Engineer: The target is a STAS domain-containing protein from Streptomyces: MDATSRTDSVPVKVDPDTSTVWLYGQATGARKALVTQHLAALLSEGRDDITVDLTGATGLSNALLDVFAAIACLMEPPRRLIVHAPASLGIAQRLSARLPKPDSPSLALRLTVLER

The starting design is an 87-residue minibinder: MIEAIIKLIKRLLKKKKVSENDILKIGILVYIFYSEFKDDPDSKPILKKLIKFVKNFIKKVEKNKDDEKIKKALKKLKKLFEILEAA

The predicted pose of the binder on its target:
């Protein structure tokens, strides 16, 4: 992974001060390693809720949903992963289907999906 | 992939300083493996062996580190494994 990425300004934006990651355009599994690195850093460095903003995304792979699910499972309530997404991406249902067994109701306390 | 997780852990065991980020990345990689193969009954024994391997790594780091951030990250990893083992 080069430090200055040849496409560094458009597909993914991160603001550590607000604990927010933005994904733009068609977010394929090719971004899995980069998104993992950013979310793990936010999880380790802060104590605030982490926000993933997908409002600028036109699509999202299931591989990235698995990263979001893993981050939510690694959180300790009341800290949450907050996902903002267009309703057209179906994130709430898709992400719920990728969480572990429903007998872990505490995961709902760590994950909030806001669709518009 | 299991090889990527084992390679990362071996690299971390040689480092003088293991970061919280490194530990959390291990957790994320184990989750991705679980999610990719959870419906394959042949993968359940493999997942159990992977978790056992990572638990042994956790024990080695706990013995050699007294950093509160590291301990907190390891606690998160242990909780993740409880969730995955119950599933």
């Amino acid at each position: 992974m080069d430090a200055t990425s040849r496409t560094d300004s458009v597909p993914v934006k991160v603001d550590p001060d607000t604990s927010t990651v933005w994904l733009y355009g068609q977010a394929t599994g090719a971004r899995k390693a980069l998104v993992t690195q950013h979310l793990a850093a936010l999880l380790s460095e802060g104590r605030d809720d982490i926000t993933v903003d997908l409002t600028g995304a036109t699509g999202l792979s299931n591989a990235l949903l698995d990263v979001f699910a893993a981050i939510a499972c690694l959180m300790e309530p009341p800290r949450r992963l907050i996902v903002h997404a267009p309703a057209s991406l179906g994130i709430a249902q898709r992400l719920s289907a990728r969480l572990p067994k429903p007998d872990s109701p505490s995961l709902a306390l760590r994950l909030t999906v806001l669709e518009r | 992939m299991i090889e990527a997780i084992i390679k990362l852990i071996k690299r971390l065991l040689k480092k003088k300083k293991v970061s919280e980020n490194d530990i959390l990345k291990i957790g994320i990689l184990v989750y991705i493996f679980y999610s990719e193969f959870k419906d394959d009954p042949d993968s359940k024994p493999i997942l159990k062996k992977l978790i056992k391997f990572v638990k042994n790594f956790i024990k080695k780091v706990e013995k050699n580190k007294d950093d509160e951030k590291i301990k907190k990250a390891l606690k998160k990893l242990k909780k993740l494994f409880e969730i995955l083992e119950a599933a």

Analyst: All structures and binding effects here are computed rather than measured, so they could be mistaken.

Engineer: I'm tempted to drop L24N from the panel. Would that mean missing a better binder?

Analyst: No, drop it; predicted binding falls sharply. Leu24, in the binder's second helix, rests against the target's Ala40, Leu43 and Ser44. With asparagine there, no reliable complex emerges, probably because a polar amide suits this largely nonpolar patch poorly.

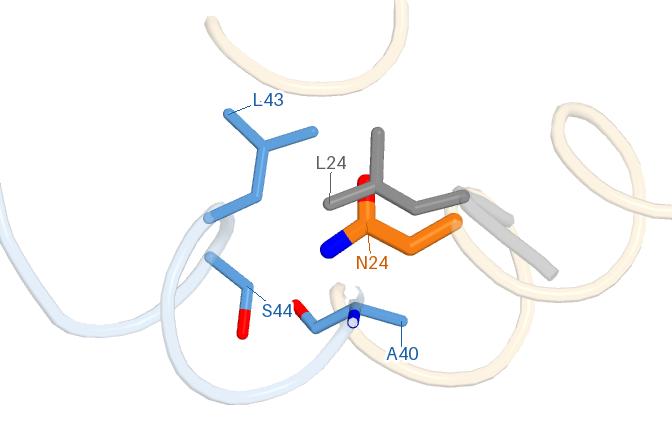
L24N is laid onto the earlier design's pose, with the old side chain gray, the new one orange, and target Ala40, Leu43 and Ser44 blue. These views use one predicted model apiece and draw its polar contacts as dashes; only those that persist from model to model count as bonds in the text.

Engineer: Does I32F improve binding to the target?

Analyst: No, it is predicted to make binding far worse. The binder's Ile32, also in helix 2, only grazes target Lys32, Asp66 and Val67. The mutant cannot be placed with confidence, so there may be too little room for a ring.

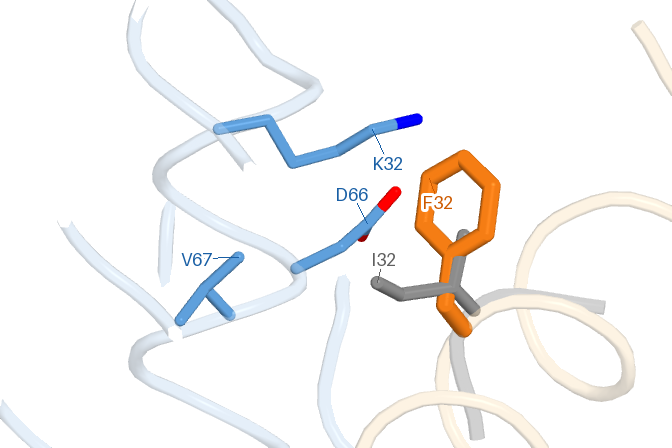
I32F is overlaid on the earlier pose beside target Lys32, Asp66 and Val67.

Engineer: Could K76F weaken the interaction?

Analyst: Yes, the prediction is much weaker binding. Lys76, in the binder's fourth helix, brushes target Leu43 and Leu74, and phenylalanine leaves the binding mode uncertain. Such light contacts explain little, though a rigid ring may fit less easily than a flexible chain.

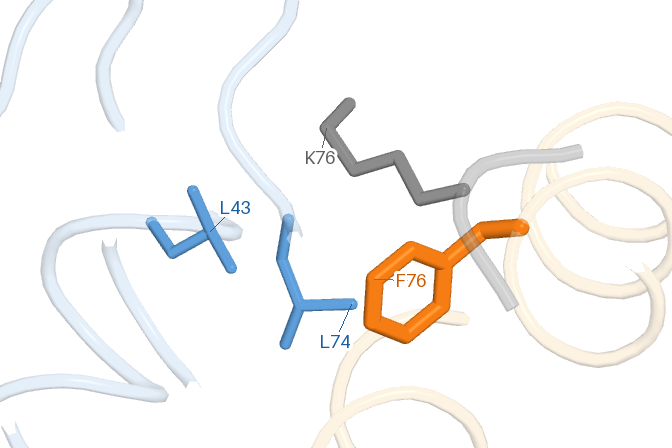
K76F is shown with target Leu43 and Leu74.

Engineer: Do N21Y and K76L together impair binding?

Analyst: No, predicted binding is about unchanged. In binder helix 2, Tyr21 lies against target Gln37, Ala40 and Ala41, which asparagine hardly reaches. The binder's Leu76 meets target Leu74, and its Ile32 settles against target Asp66. However, binder Lys25 loses its hydrogen bond to target Gln37, perhaps offsetting the added packing.

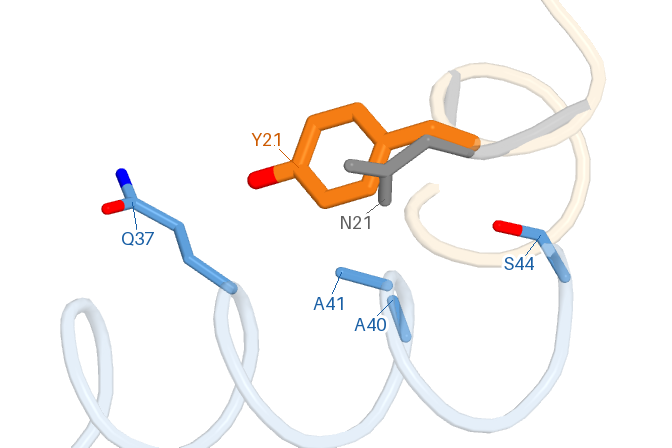
N21Y is shown with target Gln37, Ala40, Ala41 and Ser44.

Engineer: Would I miss a better binder by dropping K76L on its own?

Analyst: No, it is expected to bind about the same. Leucine sits against target Leu74 and Glu76, but the hydrogen bond to target Gln37 again disappears, and binder Lys72 nears the similarly charged target Arg79. Lysine's charge seems dispensable at binder position 76.

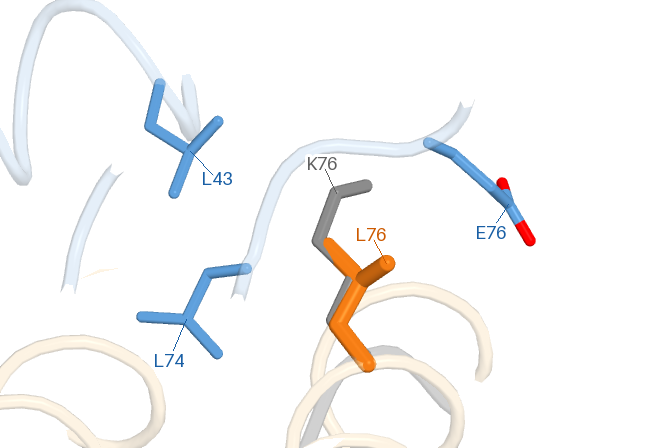
K76L appears beside target Leu43, Leu74 and Glu76.

Engineer: Does I83F improve binding?

Analyst: No, computed binding is far worse. Ile83, late in binder helix 4, leans on target Pro100, and the mutant has no dependable docked arrangement. Both side chains are hydrophobic, which suggests that size or shape matters here.

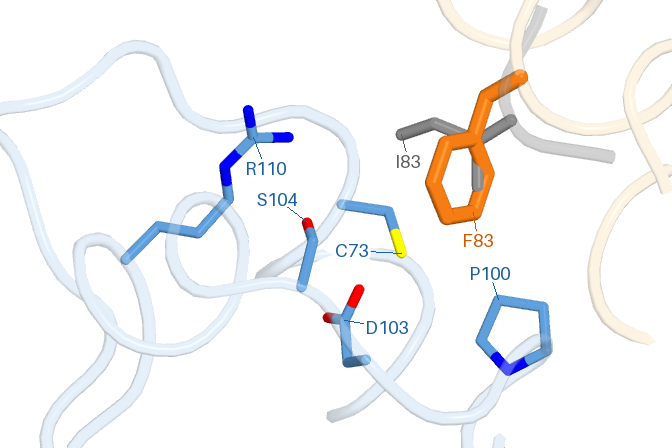
I83F is shown with target residues including Cys73, Pro100 and Arg110.

Engineer: Could L80D weaken the interaction?

Analyst: Yes, severely, according to the prediction. Leu80 in binder helix 4 covers target Cys73 and Leu74, and aspartate yields no convincing complex. Burying a carboxylate against those nonpolar side chains is probably costly.

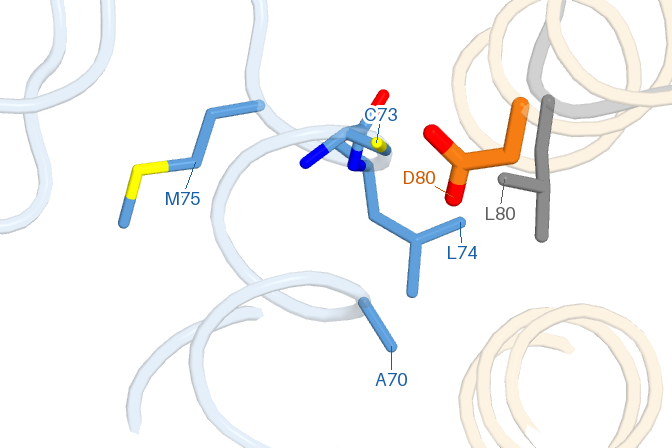
L80D is overlaid on the earlier pose near target Ala70, Cys73, Leu74 and Met75.

Engineer: Does E20G impair binding?

Analyst: No, it improves predicted binding, and this mutant replaces the starting sequence as the best design so far. Glu20 in binder helix 2 presses against target Ser44, whereas glycine scarcely touches it, and binder Lys76 now rests on target Leu43. Removing the glutamate's bulk or charge may let neighbouring residues seat better.

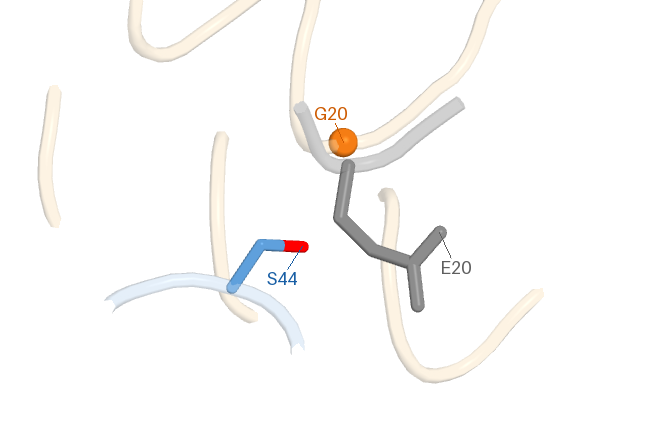
E20G is shown beside target Ser44.

Engineer: From there, would skipping G20A with I28L mean missing a better binder?

Analyst: No, skip it; predicted binding declines steeply, with no trustworthy placement on the target. Ile28 in binder helix 2 nestles among target Thr36, Ala70 and Ile71, where leucine's different branching may fit badly. Alanine also adds a methyl group near target Ser44, so neither mutation can be blamed alone.

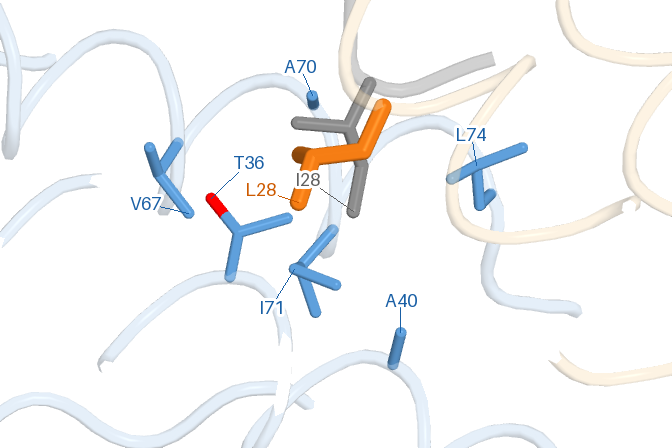
I28L is overlaid on the earlier pose among target residues including Thr36, Ala70 and Ile71.

Engineer: Does L24F with L84F improve binding?

Analyst: No, modelled binding is far worse. Binder Leu24 contacts target Leu43 and Ser44, while Leu84 in binder helix 4 has no lasting target contact. The mutant's position is unresolved. The rings might crowd the interface or disturb the binder's fold, but their effects cannot be separated.

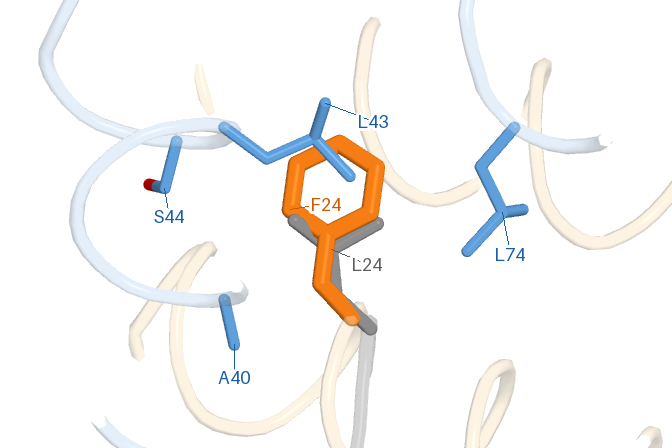
L24F is shown with target Ala40, Leu43, Ser44 and Leu74.

Engineer: Could M1S with S35R weaken the interaction?

Analyst: Unlikely; the pair is predicted to strengthen it, and both join the best design so far. In binder helix 2, Ser35 hydrogen-bonds to target Asp66. Arginine instead forms a salt bridge with that aspartate and lies against both it and target Arg98, despite the latter's positive charge. Binder Lys69 gains contact with target Glu45, while binder Lys38 loses a hydrogen bond to the backbone of target Ala97. The binder's first residue makes no steady contact either way, so the salt bridge is a plausible explanation, though no mutant isolates it.

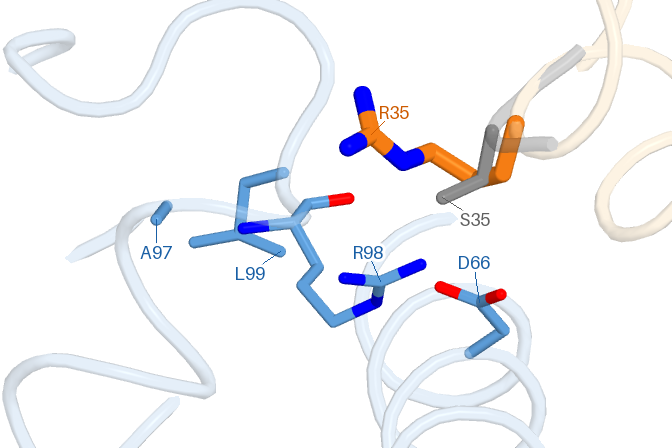
S35R is shown with target Asp66, Ala97, Arg98 and Leu99.

Engineer: Does N21T impair binding of that design?

Analyst: No, computed binding improves, so the best design so far now includes it. Binder Thr21 keeps asparagine's contacts with target Ala40 and Ala41 and adds a backbone hydrogen bond to target Ser44. The compact side chain may help this part of helix 2 settle into position.

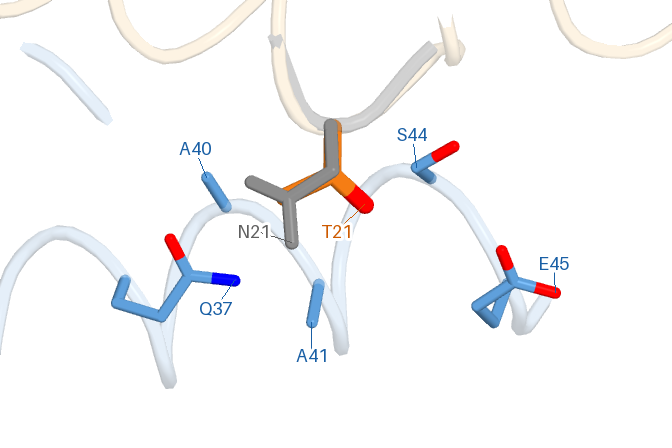
N21T appears with target residues including Ala40, Ala41 and Ser44.

Engineer: If I leave out Y34R with L80M, do I miss a better binder?

Analyst: No, binding is expected to decline. Tyr34 in binder helix 2 rests on target Pro100, and arginine gives up that contact. Binder Met80 still meets target Leu74, as leucine does. Losing the ring against proline may be the cost, although methionine could contribute.

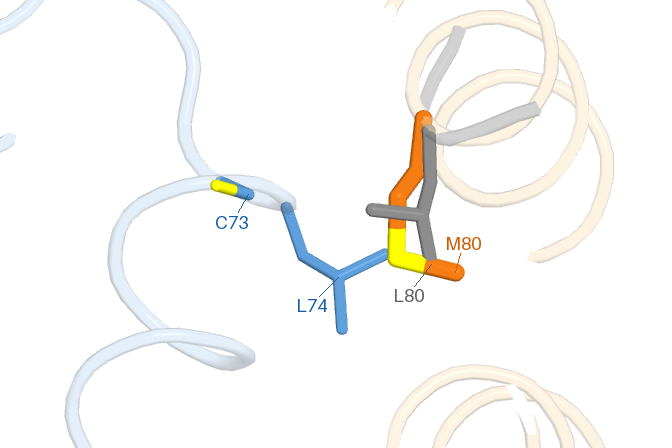
L80M is shown beside target Cys73 and Leu74.

Engineer: Does P45K improve binding?

Analyst: No, the prediction is roughly neutral. Position 45 lies in binder helix 3, where neither proline nor lysine steadily contacts the target, which may be why the mutation matters so little.

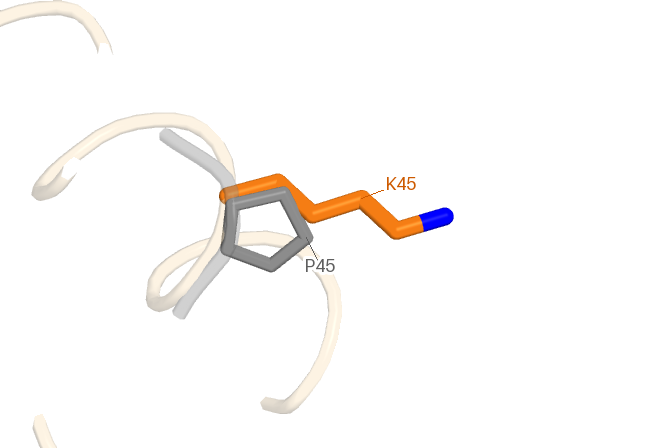
P45K is shown with no target residue close enough to draw.

Engineer: Could K75R weaken the interaction?

Analyst: Unlikely; modelled binding stays similar. Lys75 in binder helix 4 only skims target Glu76, and arginine keeps the charge without finding a regular partner. The position appears peripheral.

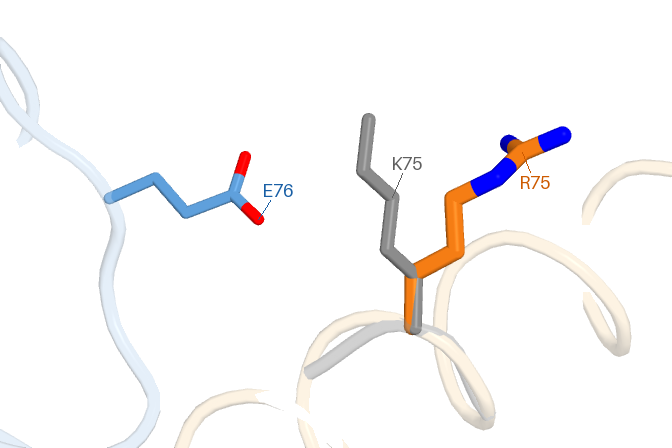
K75R is shown near target Glu76.

Engineer: Does Y31K impair binding?

Analyst: Yes, predicted binding is greatly impaired. Tyr31 in binder helix 2 fits against target Ala69, Ala70, Cys73 and Pro100 and hydrogen-bonds to the backbone of target Arg98. Of these partners, lysine retains only Ala70 and Cys73. Binder Ile28, Lys76 and Lys79 also lose contacts, suggesting that tyrosine's broad ring and hydroxyl help seat both helices.

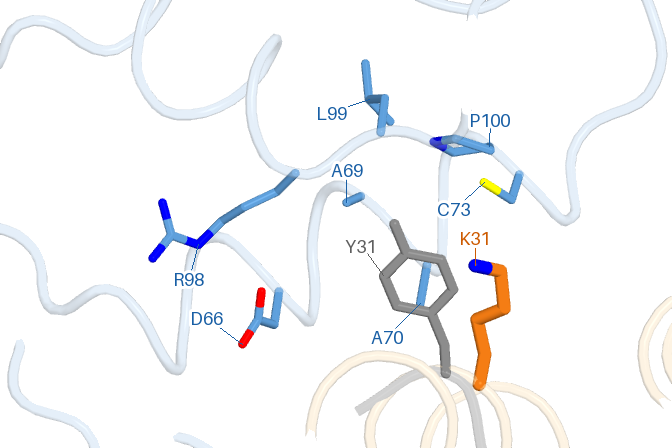
Y31K appears among target residues including Ala69, Ala70, Cys73, Arg98 and Pro100.

Engineer: Would dropping K76E with L77A cost me a better binder?

Analyst: No, drop it; computed binding declines. Binder Lys76 lies across target Leu43 and Leu74, but glutamate keeps only the latter. Next along binder helix 4, alanine loses Leu77's faint touch on target Leu74. Despite some new contacts elsewhere, binder Ile28 parts from target Ile71, and binder Tyr31 loses target Ala69 and its hydrogen bond to target Arg98. Either mutation could be shifting the helices.

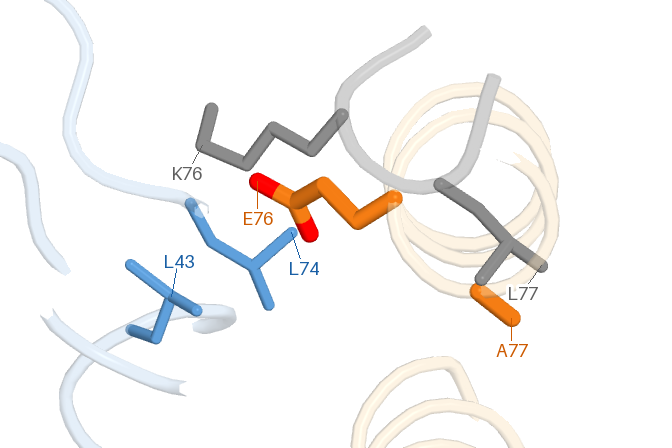
K76E and L77A are shown with target Leu43 and Leu74.

Engineer: Does K76L improve binding when added to the best design so far?

Analyst: No, it is again predicted to be roughly neutral. Leucine preserves the contacts with target Leu43 and Leu74 and removes a positive charge near target Arg79. Binder Lys72 gains hydrogen bonds to the target backbone but approaches that same arginine, and binder Lys79 loses its packing against target Glu76. These shifts may cancel out.

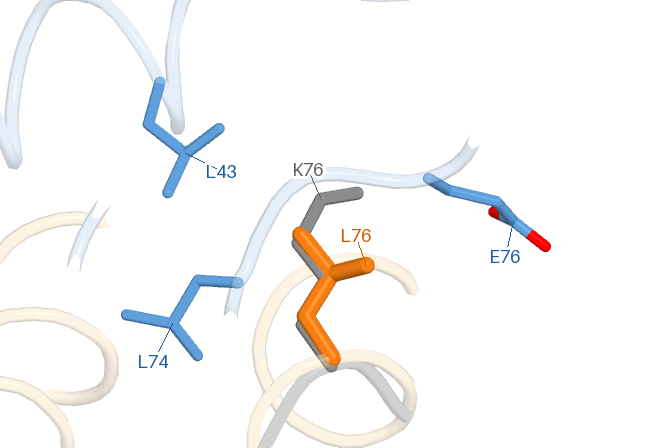
K76L is shown with target Leu43, Leu74 and Glu76.

Engineer: Could K25T with I28S weaken the interaction?

Analyst: Yes, a large loss is predicted. In binder helix 2, threonine loses Lys25's hydrogen bond and close contact with target Gln37. Binder Ile28 fills the space among target Thr36, Val67, Ala70 and Ile71, whereas small, polar serine makes only glancing contacts. A new salt bridge from binder Glu36 to target Lys32 apparently cannot compensate. Both mutations may contribute.

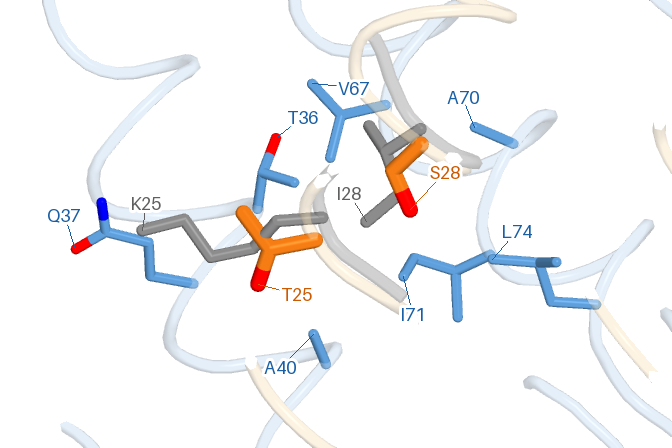
K25T and I28S appear with target residues including Thr36, Gln37, Val67, Ala70 and Ile71.

Engineer: Which design comes out best overall?

Analyst: The one carrying M1S, E20G, N21T and S35R, which has a confidently modelled interface and is predicted to bind far better than the start: SIEAIIKLIKRLLKKKKVSGTDILKIGILVYIFYREFKDDPDSKPILKKLIKFVKNFIKKVEKNKDDEKIKKALKKLKKLFEILEAA

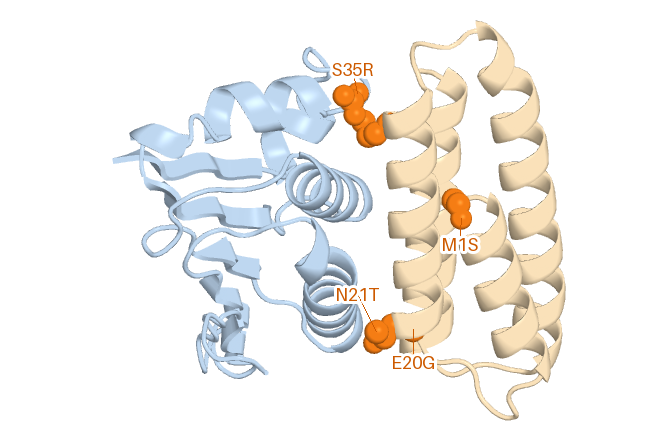
The final complex shows the target in pale blue and the binder in pale orange, with side chains that differ from the start as orange spheres.

Engineer: What does this target want from a binder?

Analyst: The predictions favor closely fitted hydrophobic side chains on binder helices 2 and 4. The binder's Leu24 covers target Ala40 and Leu43, its Leu80 meets target Leu74, and its Ile83 meets target Pro100. Binder Tyr31 supplies both a ring and a hydrogen bond. Binder Ile28 and Tyr34 also look worth keeping, though that evidence comes from paired mutations.

Around this core, they favor glycine at binder position 20, threonine at 21 and probably arginine at 35, facing target Asp66. The binder's Lys25 hydrogen-bonds to target Gln37, and its Lys69 and Lys79 form salt bridges with target Glu45 and Glu76, respectively. Binder position 76 accepts lysine or leucine.

On the binder, the predictions argue against asparagine at 24, lysine at 31, aspartate at 80 and phenylalanine at 32, 76 or 83. They favor keeping the core's nonpolar shape and adjusting the polar contacts at its edges.